The target is an FeS cluster biogenesis domain-containing protein from an unclassified member of the Chloroflexota, and the sequence used may be a single domain of it. Its binding site comprised an exposed strand edge, an adjoining helix and loop, and a further stretch of strand across a hydrophobic patch.

Target sequence: MVELTPVALEKLNEVRGAAPERPILRVYVAGRSCSGYQYGLALDDAPSTDDTVFERGGITIAVDPVSAPYVEGATIDHVETSDGTGFTVRNERYASDGGCGSGGCACGNR

Starting design, a 71-residue minibinder: SPNRPHIFSFNAKRGGKIRDYILLLERKGKNIYLGRAYYKDGDELKVLTFEIEASSLDEARRILEELVKRQ

Structure prediction before any mutation:
């Protein structure tokens, strides 16, 4: 299961309202870093055949089968820092299991 | 749909203030992306739209961020 914080839900609903033809929130693994998996968010018009599909806060969420094991238990947040605001996806299950070998942790900040 | 828009967050200084954007990037064709940047102006959600030539999503994101800074 994926959780959405109230702030993330509000922000996603704003963006979804601007693209009503794509009501599905797609959560996926974009890569890995030393601090964990790098996640991505996208809007989609429909789930694919083998997607995991569920609903949170009125938002239908789809996760592809490759990403599903790594998305399970994740929290989508929208955080505000002195450097600005942004969506984050964190998963305590994999926070230190990013598979970063030698490239250093700085590469995961891109 | 195969060319779904990807969501990113971005912030930029505007007149000494930090403005927060949500960026959407959608591949429309070979090396062509449609970039949209959403921000709130008071209670109103506004959008900036750009056509971006880039060879990858990461490059398109960097270009969109630069274009937004110039607005």
């Amino acid at each position: 299961m994926v959780e959405l914080t109230p702030v993330a839900l509000e922000k996603l609903n704003e963006v979804r309202g601007a693209a009503p033809e794509r009501p599905i929130l797609r959560v996926y693994v974009a890569g890995r870093s030393c601090s964990g998996y790098q996640y991505g968010l996208a809007l989609d018009d429909a789930p694919s055949t083998d997607d995991t599909v569920f609903e949170r806060g009125g938002i239908t969420i789809a996760v592809d089968p490759v990403s599903a094991p790594y998305v399970e238990g994740a929290t989508i947040d929208h955080v505000e820092t002195s450097d600005g605001t942004g969506f984050t996806v964190r998963n305590e299950r994999y926070a230190s299991d990013g598979g970063c070998g030698s490239g250093g942790c700085a590469c995961g900040n891109r | 749909s195969p060319n779904r828009p990807h969501i990113f967050s971005f912030n930029a200084k505007r007149g000494g203030k930090i403005r927060d954007y949500i960026l959407l990037l959608e591949r429309k064709g070979k090396n062509i992306y449609l970039g949209r940047a959403y921000y709130k102006d008071g209670d109103e959600l506004k959008v900036l739209t750009f056509e971006i030539e880039a060879s990858s999503l990461d490059e398109a994101r960097r270009i969109l961020e630069e274009l937004v800074k110039r607005q």

All structures and outcomes described here were predicted by a structural model, and though plausible, none has been checked by experiment.

At the start, the binder's first strand paired with the target's backbone at Leu41 and Leu43. Binder Ile7, Ile22 and Leu24 covered the patch formed by those leucines, Val15 and Phe87, with polar contacts around the rim. Each variant was made from the best design so far and compared with it.

With glutamate in place of the binder's Arg4, the modelled interface deteriorated. The arginine had lain against target Arg26, Ala42 and Asp44, forming a salt bridge with the aspartate. The variant could not be docked reliably, so its contacts are unknown, but an acid facing Asp44 is a plausible cause.

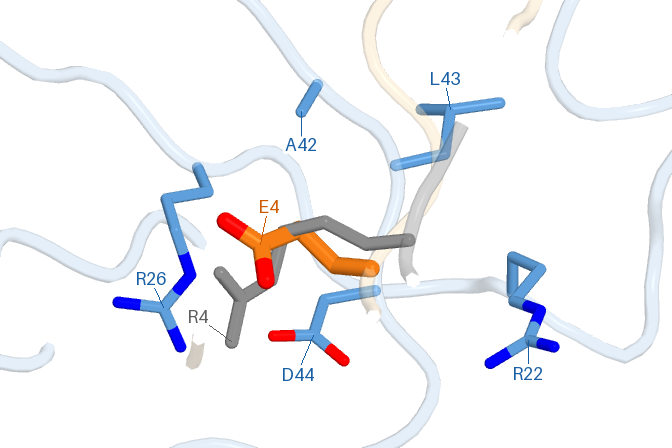
Glutamate in place of binder Arg4 near target Arg26 and Asp44, with the old side chain gray, the new one orange and target residues blue. Each close-up shows one of several predicted models, with close polar atoms joined by dashes; the text goes by what most predictions agree on, which may be fewer bonds.

Glutamate in place of Arg4, combined with tyrosine in place of binder Asp20, also came out behind in the prediction. Asp20 had hydrogen-bonded to target Thr85. Again the binder's placement was uncertain, and the glutamate alone could account for the loss.

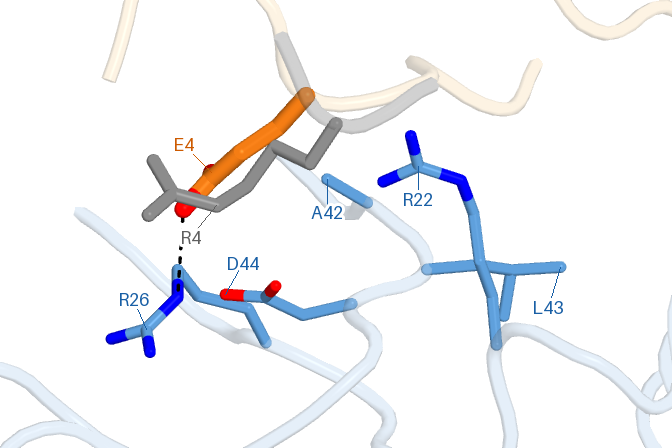
Glutamate in place of binder Arg4, with target Arg26, Ala42 and Asp44.

Alanine in place of binder Pro5 was strongly favored by the calculation and was carried forward. The backbone hydrogen bond to target Leu43 survived, while the proline's packing against Arg22 and Leu43 disappeared. These contacts hardly explain so large a gain. Proline has a constrained backbone and no amide hydrogen, so alanine probably suited the strand pairing better.

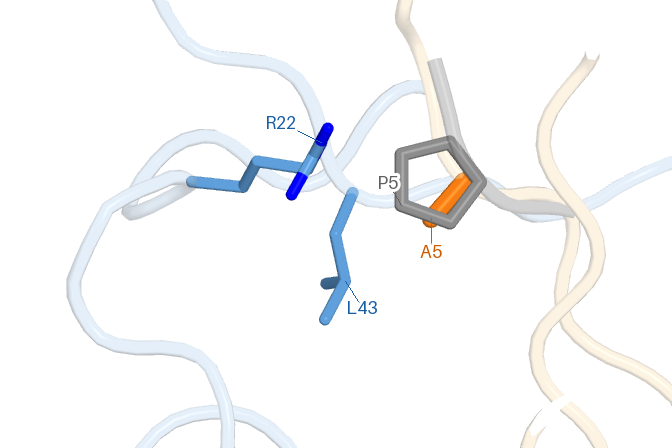
Alanine in place of binder Pro5, beside target Arg22 and Leu43.

Alanine in place of binder Ser9 was disfavored by the calculation. The serine had hydrogen-bonded to the backbone of target Phe87. Alanine still rested on Gly86 and reached Thr85, but without a hydroxyl it could not make that bond, the likely source of the loss.

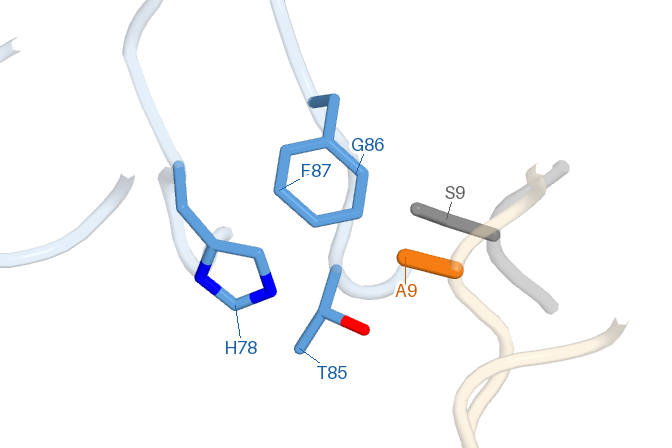
Alanine in place of binder Ser9, with target Thr85, Gly86 and Phe87.

When alanine in place of Ser9 was joined by serine in place of binder Arg36, the modelled interface deteriorated sharply. Besides the bond to target Phe87, the variant lost the arginine's salt bridge to target Glu21, and Ser36 found no lasting partner. The drop exceeded that from Ala9 alone, suggesting that Arg36 helped despite lying near target Arg22.

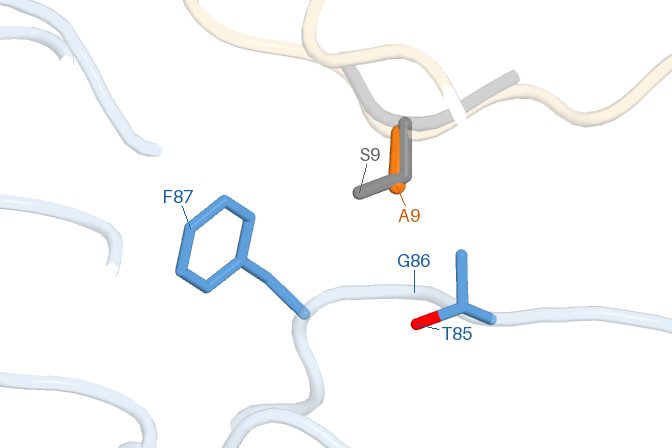
Alanine in place of binder Ser9 in the double mutant, near target Gly86 and Phe87.

A variant with serine in place of binder Asn3 and arginine in place of Ala5 came out far behind in the prediction. The original residues had made hydrogen bonds involving the backbone with target Arg22 and Leu43, respectively. No dependable arrangement of the complex emerged. Arg5 might have been repelled by target Arg22, but the two mutations could not be separated.

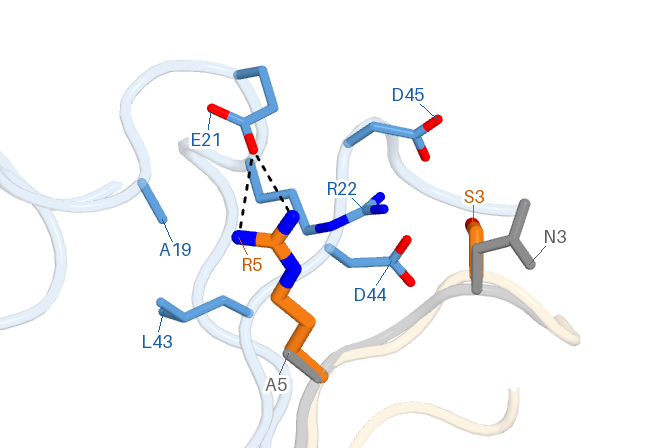
Arginine in place of binder Ala5 and serine in place of Asn3, near target Arg22, Leu43 and Asp45.

Serine in place of binder His6 left the prediction essentially unchanged, and the histidine stayed. Its hydrogen bond and packing with target Tyr28 gave way to a glancing contact. Binder Arg4 also lost its salt bridge, while Asn3 gained a hydrogen bond to target Asp45 and Ala5 met target Arg22, which may have compensated.

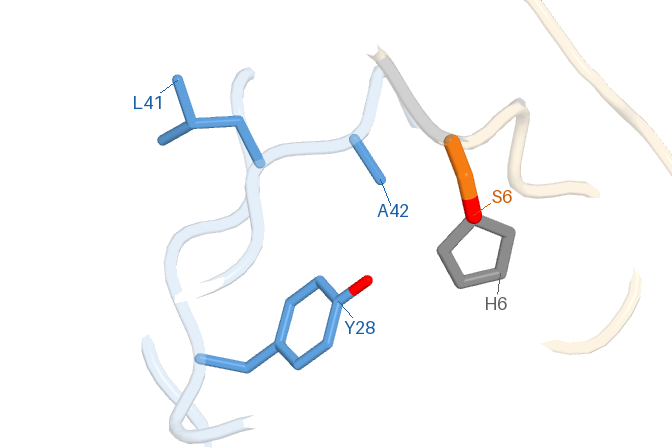
Serine in place of binder His6, with target Tyr28, Leu41 and Ala42.

With tyrosine in place of His6, the modelled interface improved, giving a new best design so far. The tyrosine packed against target Tyr28 and Ala42 without the histidine's hydrogen bond, and binder Ala5 settled against target Arg22. Given the serine result, that bond seemed dispensable, and the gain probably came from a larger ring covering the surface.

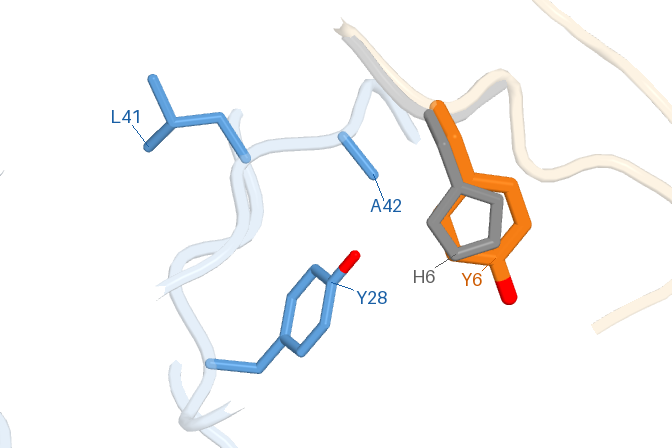
Tyrosine in place of binder His6, with target Tyr28, Leu41 and Ala42.

Glutamate in place of binder Asp41, together with arginine in place of Lys46, made no appreciable difference to the prediction, and neither was kept. Both mutations preserved charge, and neither position engaged the target consistently before or after.

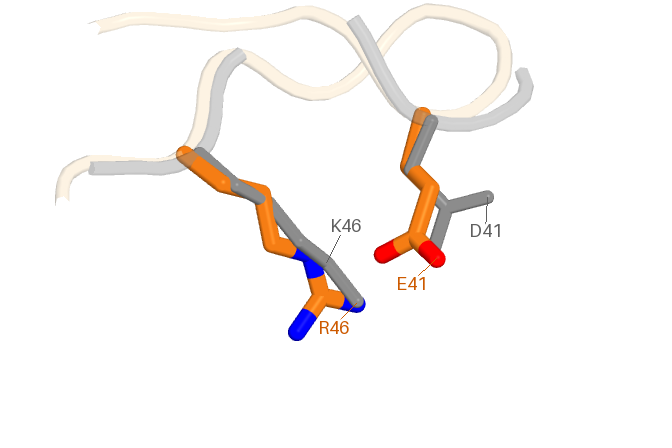
Glutamate in place of binder Asp41 and arginine in place of Lys46, with no target residue near enough to draw.

Phenylalanine in place of binder Tyr38, with arginine in place of Lys40, came out ahead in the prediction, and both were carried forward. On the target's helix, the tyrosine had touched Ala18, whereas the phenylalanine reached Val15 too. Arg40 kept the salt bridge to target Glu14, though it lay near target Lys11, and binder Arg36 gained a hydrogen bond to the backbone of Ala18. A nonpolar ring may have suited this face of the helix, but neither mutation was tested alone.

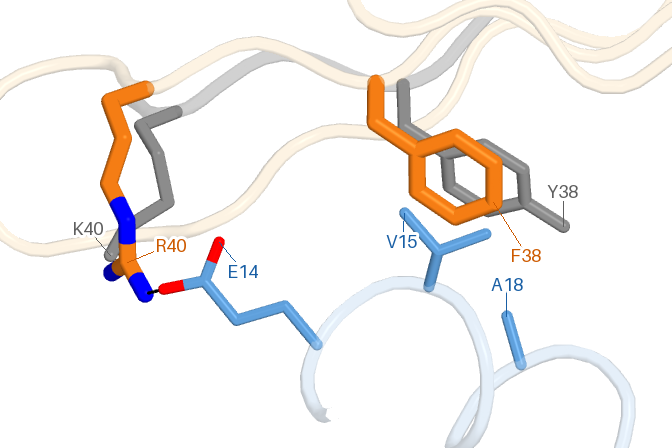
Phenylalanine in place of binder Tyr38 and arginine in place of Lys40, against target Glu14, Val15 and Ala18.

The calculation was indifferent to glutamate in place of binder Lys13, which was not retained. Neither side chain had a stable partner on the target. Binder Ile18 and Asp20 lost their packing against target Asp83 and Gly84, respectively, at no evident cost.

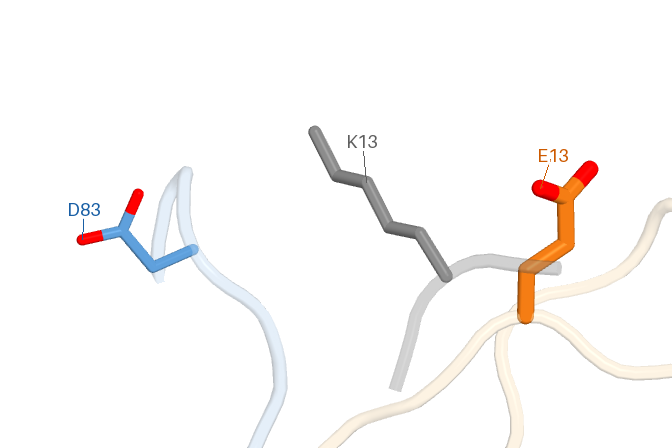
Glutamate in place of binder Lys13, near target Asp83.

Aspartate in place of binder Arg4, with glycine in place of Arg36, was strongly disfavored. Asp4 formed a salt bridge with target Arg26 but now faced Asp44 with the same charge. Gly36 lost the bond to target Ala18, and binder Phe38 slipped off target Val15. Either mutation could have been responsible, since earlier variants lacking either arginine had also fallen behind.

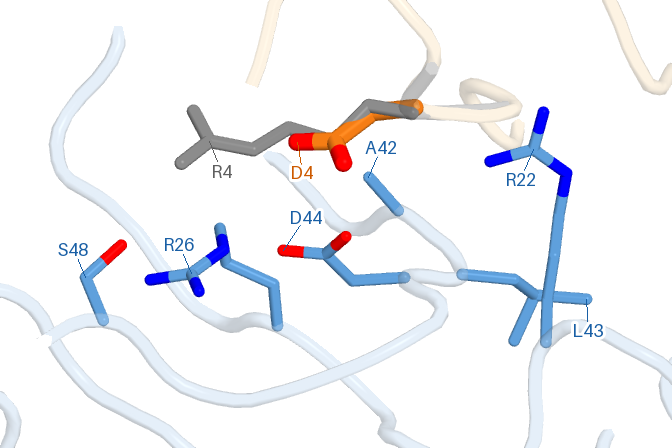
Aspartate in place of binder Arg4, with target Arg26, Ala42 and Asp44.

Glutamate in place of binder Ser1 made the modelled interface deteriorate markedly. Neither residue held a persistent contact, so the contacts offer no explanation. Longer-range repulsion from target Asp44 and Asp45 is one possibility.

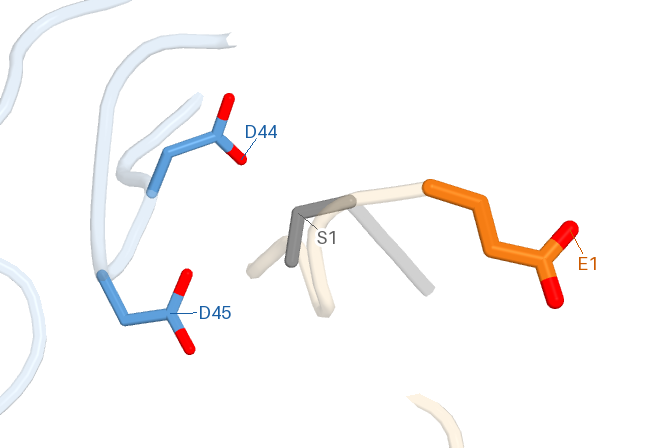
Glutamate in place of binder Ser1, near target Asp44 and Asp45.

Isoleucine in place of binder Arg40 came out behind in the prediction. It only grazed target Glu14, with which both lysine and arginine had formed a salt bridge. Losing that pairing apparently outweighed any relief from removing a positive charge near target Lys11.

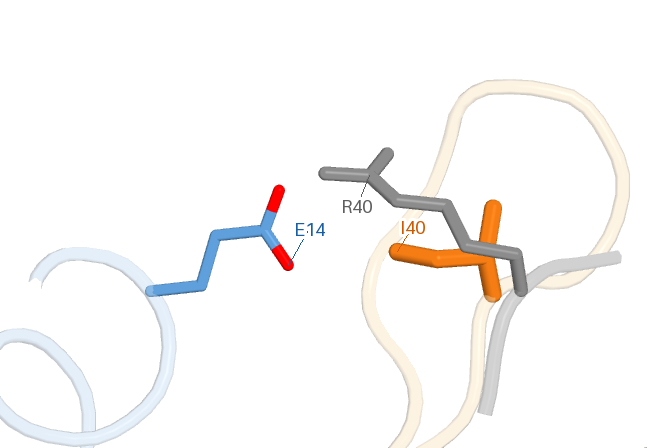
Isoleucine in place of binder Arg40, opposite target Glu14.

Tyrosine in place of binder Asp20, this time alone, came out about level and was not adopted. The aspartate had hydrogen-bonded to both the side chain and backbone of target Thr85. The tyrosine instead hydrogen-bonded to target His78 and lay against His78, Thr85 and Gly86, seemingly an even exchange.

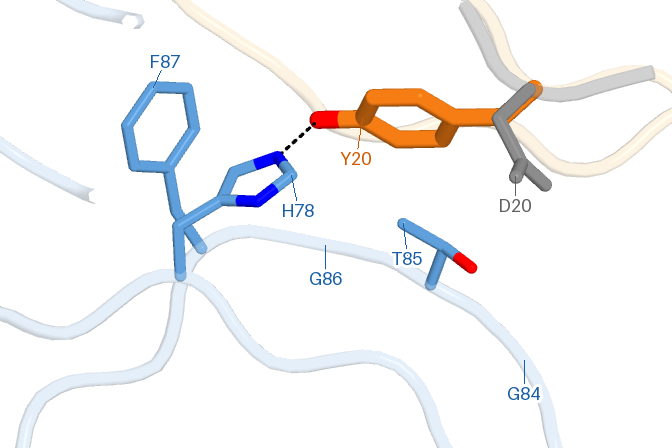
Tyrosine in place of binder Asp20, with target His78, Thr85 and Gly86.

The calculation heavily disfavored phenylalanine in place of binder Ile7 combined with arginine in place of Asp20. The ring reached additional target residues, Leu12, Val15 and Leu25, but the backbone hydrogen bond to Leu41 was lost, and binder Leu24 left target Val15. Arg20 formed a salt bridge with target Glu80, while both it and binder Asn11 lost their bonds to target Thr85. The bulky ring may have pried the paired strands apart, although the arginine could share the blame.

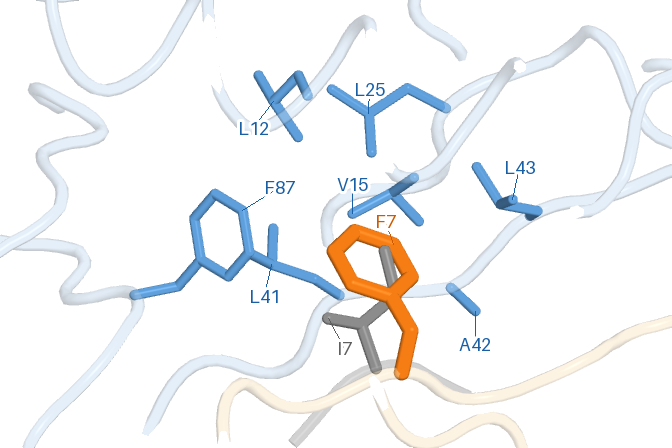
Phenylalanine in place of binder Ile7, among target Leu12, Val15, Leu25, Leu41 and Phe87.

With tyrosine in place of binder Ile22, the modelled interface deteriorated. The tyrosine kept the packing against target Lys11, Val15 and Phe87 and added a hydrogen bond to Glu14. Although binder Ile7 now reached target Val15, Phe38 lost contact with it, and Leu24 pulled away from target Leu43. The larger side chain seems to have crowded its neighbors.

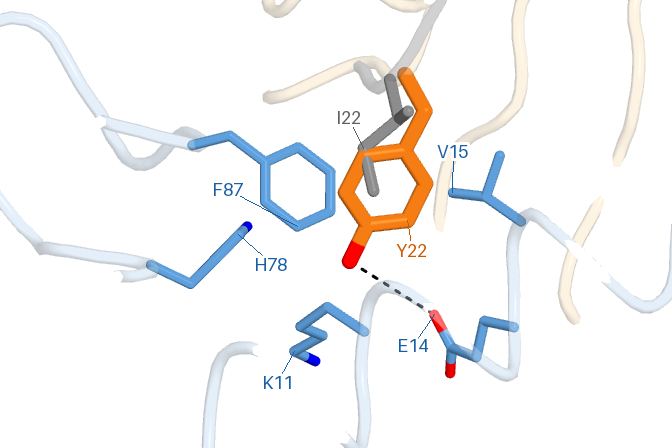
Tyrosine in place of binder Ile22, with target Lys11, Glu14, Val15 and Phe87.

Alanine in place of binder Ser9, paired with glutamate in place of Asp20, fell behind in the prediction. Glu20 made a salt bridge to target Lys11 and hydrogen bonds to His78 and Thr85, but Ala9 lost the bond to target Phe87. Binder Tyr6 also left target Ala42, and Arg36 switched from target Ala18 to Glu21. The glutamate's new contacts evidently did not offset the losses.

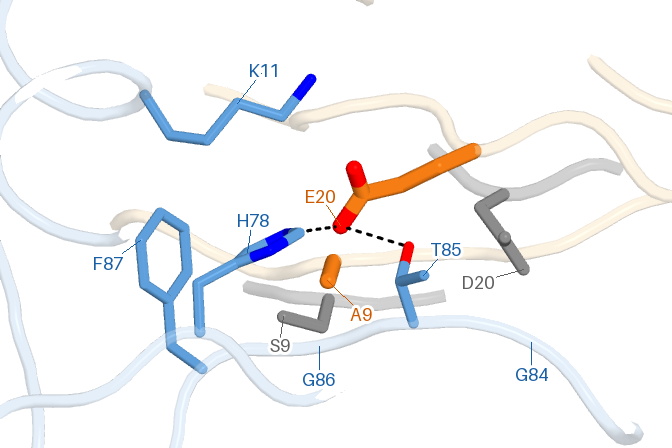
Glutamate in place of binder Asp20 and alanine in place of Ser9, near target Lys11, His78, Thr85 and Phe87.

Alanine in place of Ser9 on its own was again disfavored, now in the design carrying Tyr6, Phe38 and Arg40. It merely brushed target Thr85, Gly86 and Phe87, and the serine's hydrogen bond was missing. This mutation was therefore probably enough to explain the preceding result.

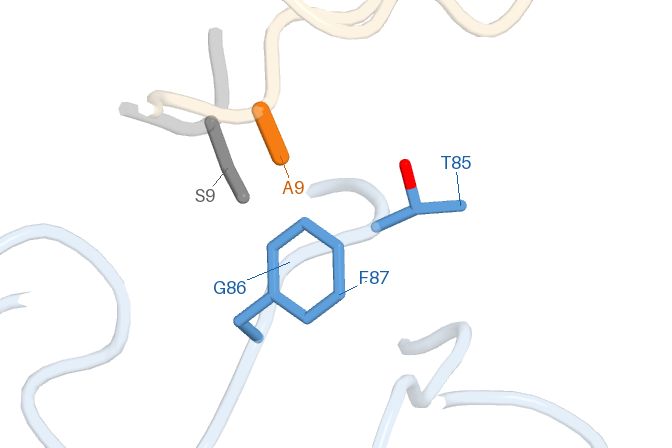
Alanine in place of binder Ser9, beside target Thr85, Gly86 and Phe87.

The best design overall carried alanine in place of Pro5, tyrosine in place of His6, phenylalanine in place of Tyr38 and arginine in place of Lys40. It came out far ahead of the start in the prediction, with a confidently modelled interface.

Final design: SPNRAYIFSFNAKRGGKIRDYILLLERKGKNIYLGRAFYRDGDELKVLTFEIEASSLDEARRILEELVKRQ

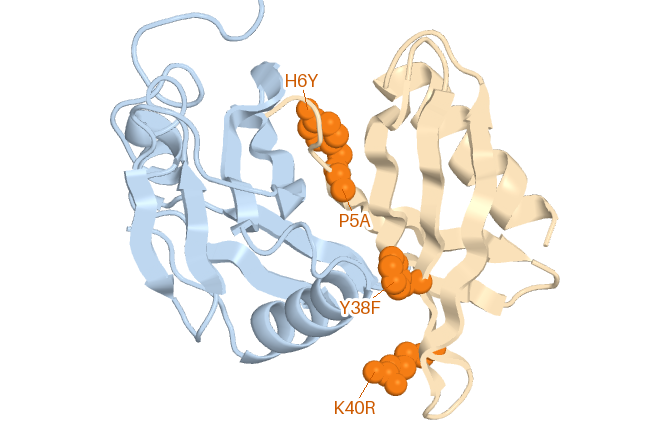
The final complex, with the target pale blue, the binder pale orange and the side chains that differ from the start as orange spheres.

Against this target, the predictions favored a binder strand paired with target Leu41 and Leu43, with alanine rather than proline at binder position 5, tyrosine at 6 against target Tyr28, and serine at 9 to bond with the backbone of target Phe87. The hydrophobic center was best served by aliphatic side chains at binder positions 7, 22 and 24. Along the target's helix, the favored combination was phenylalanine at 38, over Val15 and Ala18, with arginine at 40, facing Glu14. The calculations also supported keeping binder Arg4 by target Asp44 and, less directly, Arg36 by target Ala18 and Glu21, while position 20 accepted either aspartate or tyrosine. They argued against acids at binder positions 1 and 4, removing the hydroxyl at 9 or the positive charge at 40, and placing an aromatic ring at 22 or possibly 7, even when it made new contacts.